Designing a minibinder for Galdieria thiopurine S-methyltransferase

The starting design is a 69-residue helical minibinder that lays its first helix across a loop-rich face of thiopurine S-methyltransferase from Galdieria. Every structure and binding verdict here comes from prediction, with nothing measured.

Target: MSETVSRVRQLTEKGAKVEGWNDCWKAGLTPWDRGSSLPILCELCKEDAFPKGYALVPGCGRGYDVLTLASESRVAIGLDCSEEAMKQAEQLRDSRGIPRERAQFVVGNFFDYPFGQKFNLVYDLTFFCALPPESRSKWAKRMKEIIEPGGELVTVVFPIGDYEGGPPYAMSLELYKQFLEPLGFESFYMKNISDQLPPSSIFVRWKLCQ

Starting binder: SFTNRDFMYIEWIVEQMKEAGYSAQEILDYIKRKMEGVEDYTVEEVIKIVLKDDPELAEELLRLLRESQ

The two are predicted to dock like this:
């Protein structure tokens, strides 16, 4: 196992210790940080494919996806438990000249943060796969709670595999269906994006149906 | 140009590929794709950096690289 992966798992106590994520950011131990949004997200934004209004990126890290989703018709909010990540995200936003009212960053816990509104769009990349398995049901219930009826959830099924432990924990499309479909989420778009994010990855758009 | 963040990210992806049962050739192909247009490092140098903790796999990738040139 990579020393980098082993240290992340140790500091975060296999994803269960919220404070461990901030320690990773302070130490510069952020292997998940690819430096940019996935091309598929950028392409769909250029096509104006996503709902207008409010978007959330939980576990947003340095905020690339928040900045990609921010537009004249969409306010994007990044939430992360790490103060260090949020400082870096604000610096990146400001260096790109993106207005603060269009891309907002808050420090907090996804499971209990008082957002003050529901979201038209939530984008989950490497947040669900970083959670300990016992938190998966709560994640799905929280998504239903914070997304407007008829709103959209985007998930990237990654990393697809059959191994034990994490973070990241092994994912599959069936695992996402198991947690989301009983709560009224229906997928309406799927694309294999393994060429953008190996080993194997599926970009899925879900609608929250009433 | 490559930074320390780029090496750490590639190392992280390669670890996921190993866990998912990807072959040495598939991992080599990924590294070569990430290095398209990169001038400050060779593929050989990046293999040694990102697989420093798995020298056996590193040597296999290096052998495959030499055989392909």
């Amino acid at each position: 196992m990579s020393e980098t992966v082993s240290r992340v798992r140790q500091l975060t106590e296999k994803g269960a210790k919220v404070e461990g994520w901030n320690d990773c950011w302070k130490a510069g131990l952020t292997p998940w940080d690819r430096g940019s949004s996935l091309p598929i997200l950028c392409e769909l934004c250029k096509e104006d494919a996503f709902p207008k209004g409010y978007a959330l990126v939980p576990g947003c890290g340095r905020g690339y996806d928040v900045l990609t989703l921010a537009s004249e018709s969409r306010v994007a909010i990044g939430l992360d438990c790490s103060e260090e990540a949020m400082k870096q995200a604000e610096q990146l936003r400001d260096s790109r000249g993106i207005p603060r009212e269009r891309a907002q960053f808050v420090v907090g816990n996804f499971f209990d943060y008082p957002f003050g509104q529901k979201f038209n769009l939530v984008y989950d990349l490497t947040f669900f796969c970083a959670l300990p398995p016992e938190s998966r049901s709560k994640w799905a219930k929280r998504m239903k709670e914070i997304i407007e009826p008829g709103g959209e959830l985007v998930t990237v099924v990654f990393p697809i595999g059959d191994y034990e432990g994490g973070p990241p924990y092994a994912m599959s499309l069936e695992l996402y269906k198991q947690f989301l479909e009983p709560l009224g989420f229906e997928s309406f778009y799927m694309k294999n994006i393994s060429d953008q994010l190996p080993p194997s990855s599926i970009f899925v758009r879900w609608k929250l149906c009433q | 140009s490559f930074t320390n963040r780029d090496f750490m990210y590639i190392e992280w992806i390669v670890e996921q590929m190993k866990e998912a049962g990807y072959s040495a050739q598939e991992i080599l192909d990924y590294i070569k794709r990430k290095m398209e247009g990169v001038e400050d490092y060779t593929v050989e140098e990046v293999i040694k950096i990102v697989l420093k903790d798995d020298p056996e796999l590193a040597e296999e990738l290096l052998r495959l690289l030499r055989e392909s040139q």

The binder's R5, M8 and Y9 meet the target loop spanning L29 to R34, while its E11 and E15 hydrogen-bond to the target's N-terminus. The binder's W12 rests among target P31, W32, F158 and P168, and its I13 and Q16 lie against target loops bearing F158, P159, P198 and P199. Each mutant is compared with the parent sequence, the best design so far. Swaps are always in the binder.

1. Q: What comes of swapping Y to F at position 9 and E to L at position 19, both in helix 1? A: This mutant is more likely to bind, by the model, and becomes the parent sequence. F9 stays against target W32 and R34, giving up tyrosine's D33 contact and hydrogen bond to R34. L19, like the glutamate, touches target Y163, whose ring may prefer a nonpolar neighbor. Neither swap can claim the gain alone.

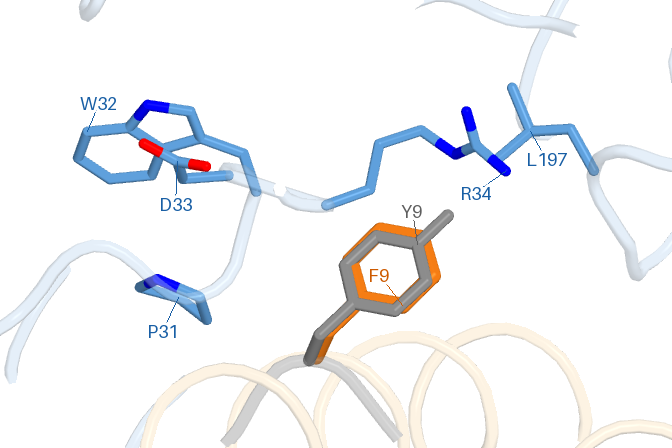
Y to F at position 9 near target W32, D33 and R34, with the old side chain gray, the new one orange and target residues blue. In every panel, a dashed line is a polar contact in that particular model; the text goes by what most predictions agree on, which may be fewer bonds.

2. Q: What about F to E at position 9? A: The model makes binding far less likely. E9 forms a salt bridge with target R34 but leaves W32. The binder's W12 also loses target W32 and F158, touching V5 instead, and added contacts from its E11 to target T4 do not compensate. The ring apparently supports a nonpolar cluster worth more than the charge pair.

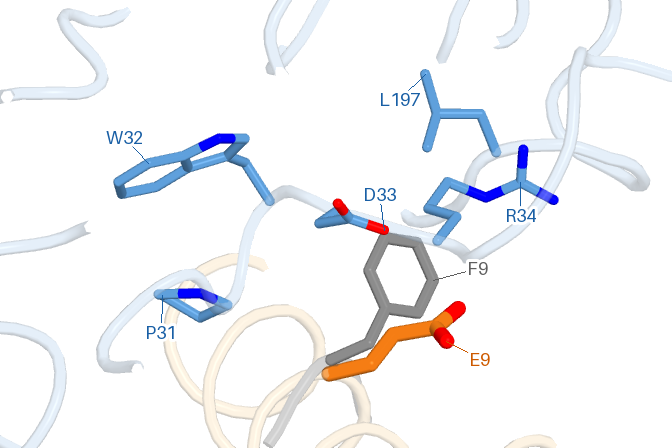
F to E at position 9, with target W32, D33 and R34.

3. Q: How does I to T at position 10, in helix 1, fare? A: It is more likely to bind, by the model, and is carried forward. Neither residue keeps consistent contact with the target. The binder's R5 gains target R34, and its D53 nears the similarly charged target E3, but these shifts do not clearly explain the gain.

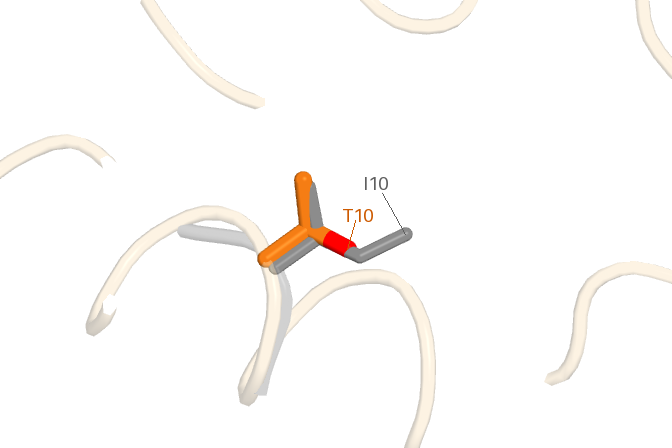
I to T at position 10, with no target residue near enough to draw.

4. Q: Does Q to L at position 16, further along helix 1, matter? A: The modelled chance of binding hardly moves, so the parent sequence stays. Glutamine touches target P159 and P168 and hydrogen-bonds to Y163. Leucine keeps both prolines and trades that bond for contact with F158, seemingly an even exchange.

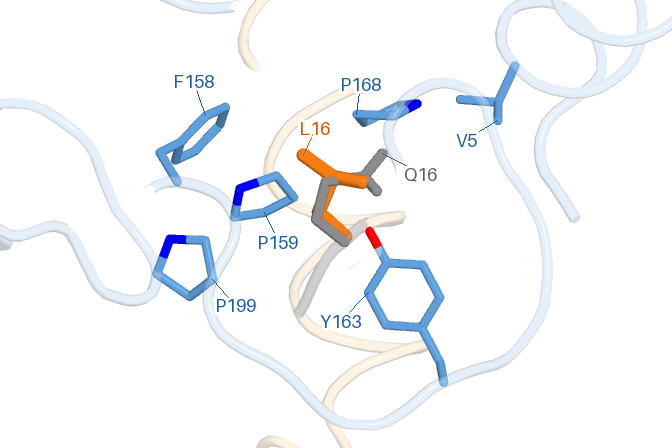
Q to L at position 16, with target F158, P159, Y163 and P168.

5. Q: And Q to I at position 16? A: Binding becomes more likely in the model, and this mutant is the new parent sequence. Isoleucine also gives up the Y163 bond and touches target F158, P159 and P168, while the binder's F9 now reaches target L197. Since leucine has the same partners without the benefit, the gain probably lies in how isoleucine's branched shape fits.

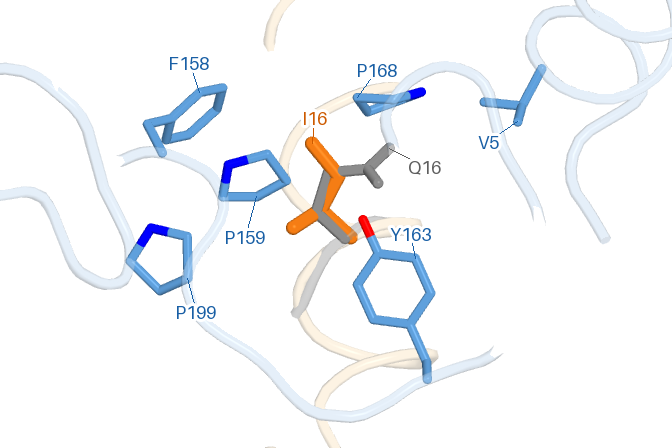
Q to I at position 16, with target F158, P159, Y163 and P168.

6. Q: What follows from E to N at position 11 with E to H at position 15, both in helix 1? A: By the model, the pair is less likely to bind. N11 touches target M1 and S2 but lacks glutamate's hydrogen bonds to S2 and T4. H15 loses M1, V5 and the S2 backbone bond, only grazing target R9. The binder's M8 also leaves target L29 and T30. A looser hold on the N-terminus is plausible, though either swap could be responsible.

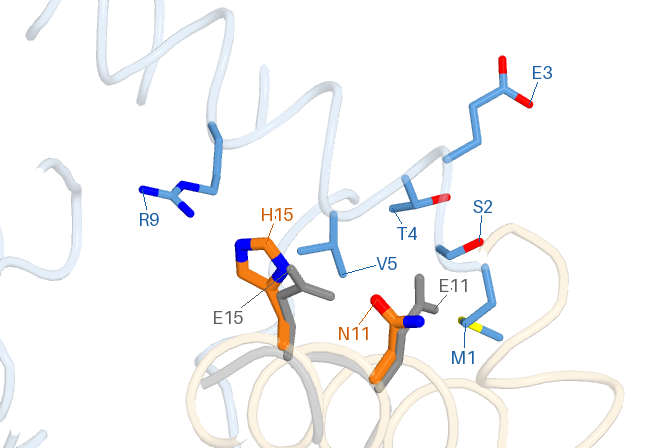
E to N at position 11 and E to H at position 15, with target M1, S2, T4, V5 and R9.

7. Q: Suppose we swap F to Y at position 9 and, in helix 2, K to I at position 34? A: The mutant is predicted to be about as likely to bind, and is not kept. Y9 retains target R34 but not L197. Binder position 34 has no lasting target contact with either side chain, which may explain why removing its charge shows no effect.

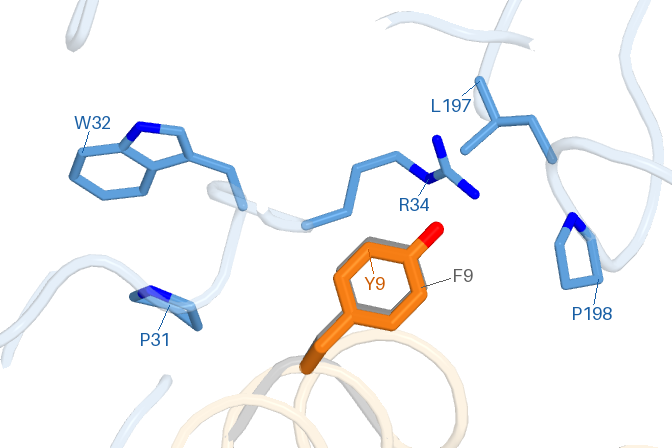
F to Y at position 9, with target W32, R34 and L197.

8. Q: How about R to K at position 5, early in helix 1, with F to L at position 9? A: These swaps leave the design less likely to bind, by the model. Lysine keeps the salt bridge to target D33 and remains near positive R62, but loses arginine's contacts with R34 and G35 and its hydrogen bond to Y64. L9 keeps R34 without L197, and the binder's M8 loses target T4. Arginine's broad guanidinium group may matter beyond its charge, but the swaps are not separated.

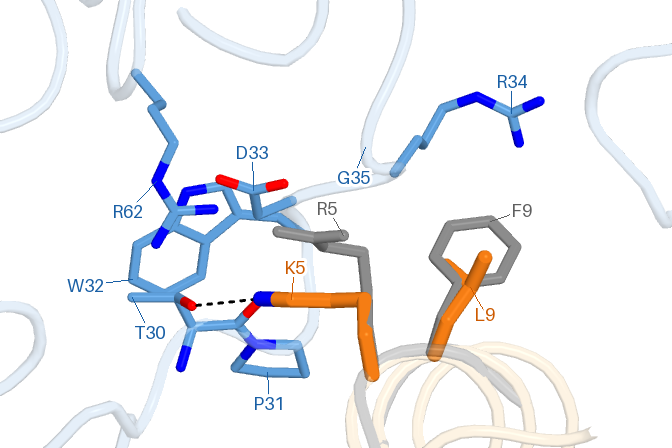
R to K at position 5 and F to L at position 9, with target D33, R34, G35 and R62.

9. Q: What does E to Y at position 11 do? A: The predicted likelihood of binding falls sharply. Tyrosine touches target V5 in place of the hydrogen bonds to S2 and T4. The binder's E15 loses V5 and its S2 bond too, and its M8 loses target T30. As with asparagine, the result suggests that glutamate's carboxylate secures this hydroxyl-bearing stretch.

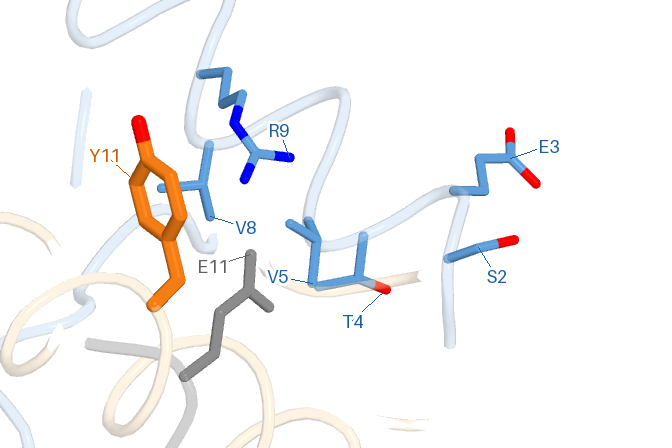
E to Y at position 11, with target S2, T4 and V5.

10. Q: What happens with D to N at position 53, in a binder loop? A: The model finds binding about equally likely, and D53 stays. Aspartate hydrogen-bonds to the backbone of target E3, despite their shared negative charge. Asparagine only brushes M1 and E3, while the binder's E11 gains a bond to the T4 backbone. Losing both a bond and a repulsion may roughly balance.

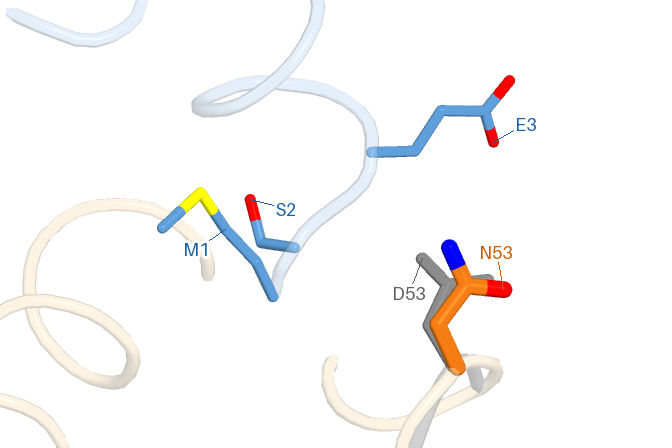
D to N at position 53, with target M1, S2 and E3.

11. Q: Where do I to Y at position 13, in helix 1, and Y to E at position 30, in helix 2, take us? A: To a mutant the model deems less likely to bind. Both positions still touch target P198, but Y13 loses isoleucine's contact with F158. Tyrosine may fit poorly there, and glutamate offers proline less nonpolar surface than a ring does. Either could account for the decline.

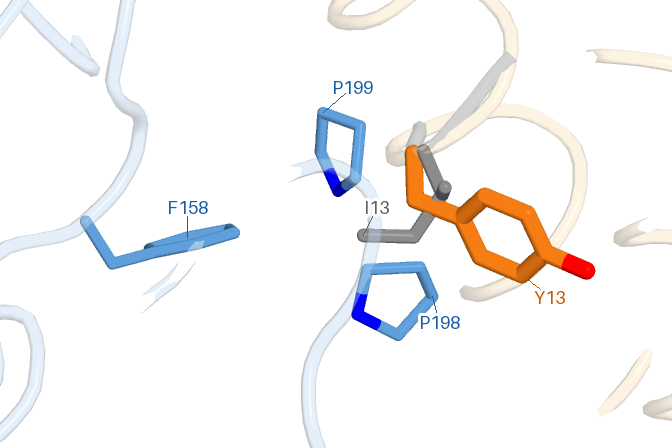
I to Y at position 13, with target F158, P198 and P199.

12. Q: What does F to Y at position 9 do alone? A: Binding is no more or less likely, by the model, so F9 remains. Tyrosine again keeps target R34 and loses L197, so either ring seems to serve. This hints that L19 supplies the first mutant's gain, although the parent sequence has since changed.

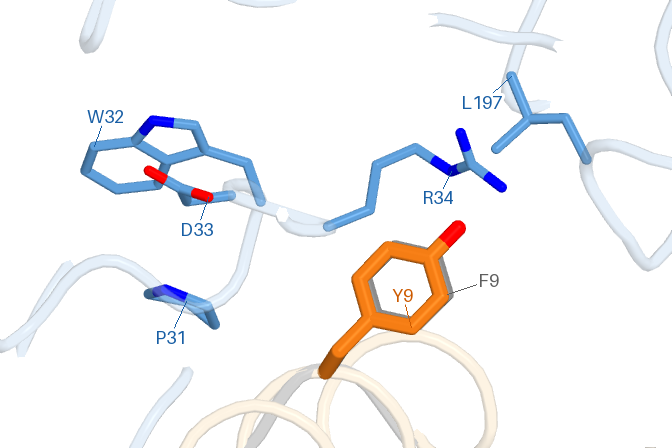
F to Y at position 9, with target W32, R34 and L197.

13. Q: How does the design take I to K at position 13? A: It is far less likely to bind, by the model. Lysine keeps target F158 and P198 and even hydrogen-bonds to the P198 backbone, but the binder's F9 loses target L197. A long, charged side chain probably sits badly in this nonpolar spot.

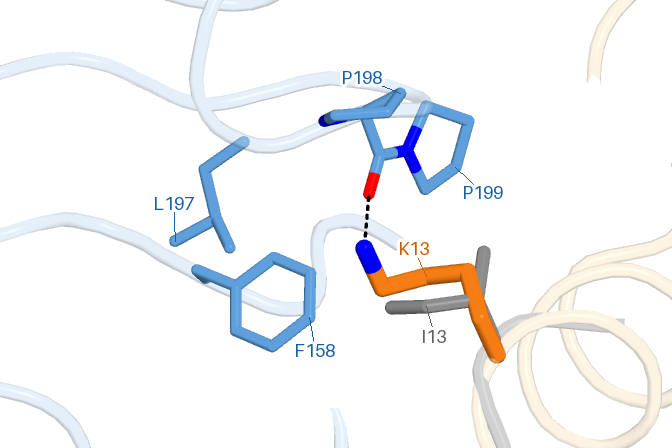
I to K at position 13, with target F158, L197 and P198.

14. Q: What of E to Q at position 15 with Y to F at position 22, in the loop after helix 1? A: In the model, binding is much less likely. Q15 keeps target M1, V5 and the S2 backbone bond, and F22 keeps target P199. Only the contact between binder I16 and target F158 disappears, which hardly explains so large a drop. The missing charge or hydroxyl could matter.

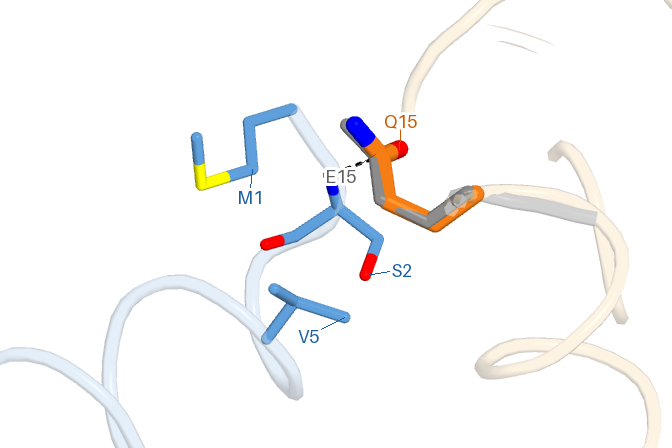
E to Q at position 15, with target M1, S2 and V5.

15. Q: And I to F at position 13? A: This mutant is far less likely to bind, by the model. Isoleucine nestles against target F158 and P198, whereas phenylalanine yields no trustworthy placement, so its contacts cannot be read. Together with tyrosine and lysine, it suggests a site that needs a compact nonpolar side chain.

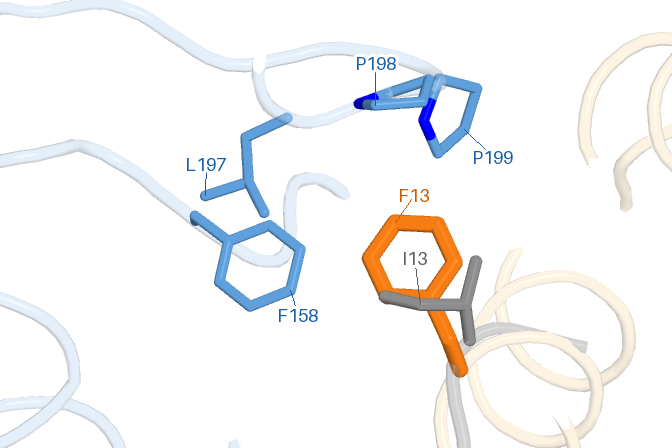
I to F at position 13, with target F158, L197 and P198.

The best design overall is mutant 5, carrying Y to F at position 9, I to T at position 10, Q to I at position 16 and E to L at position 19. By the model, it is far more likely to bind than the start, and its interface is confidently predicted.

Final binder: SFTNRDFMFTEWIVEIMKLAGYSAQEILDYIKRKMEGVEDYTVEEVIKIVLKDDPELAEELLRLLRESQ

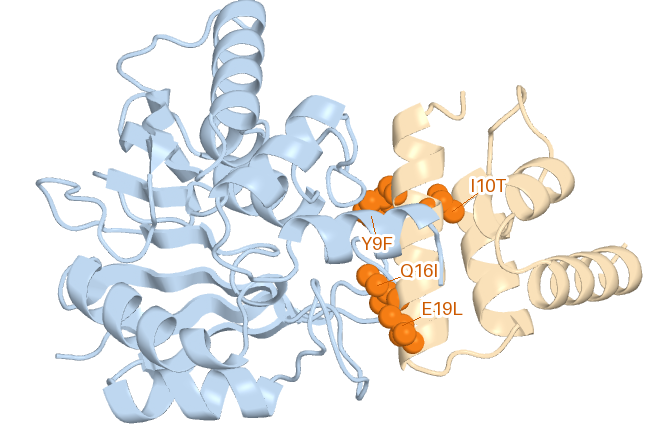
The whole final complex, with the target pale blue, the binder pale orange and side chains that differ from the start as orange spheres.

The predictions favor a first helix with a nonpolar center and polar anchors. On the binder, they favor F or Y at 9 against target R34, and isoleucine at 13 and 16 against target F158 and the nearby prolines. Binder M8 and W12 make central contacts but are never varied, and T10 helps for unclear reasons. Binder E11 should stay to hydrogen-bond with target S2 and T4. Paired swaps give weaker support for R5 at target D33, E15 at the N-terminus, L19 at Y163, and Y22 and Y30 at P199 and P198. The predictions argue against glutamate at 9, tyrosine at 11, and lysine or a ring at 13, even where the swap adds a salt bridge or hydrogen bond.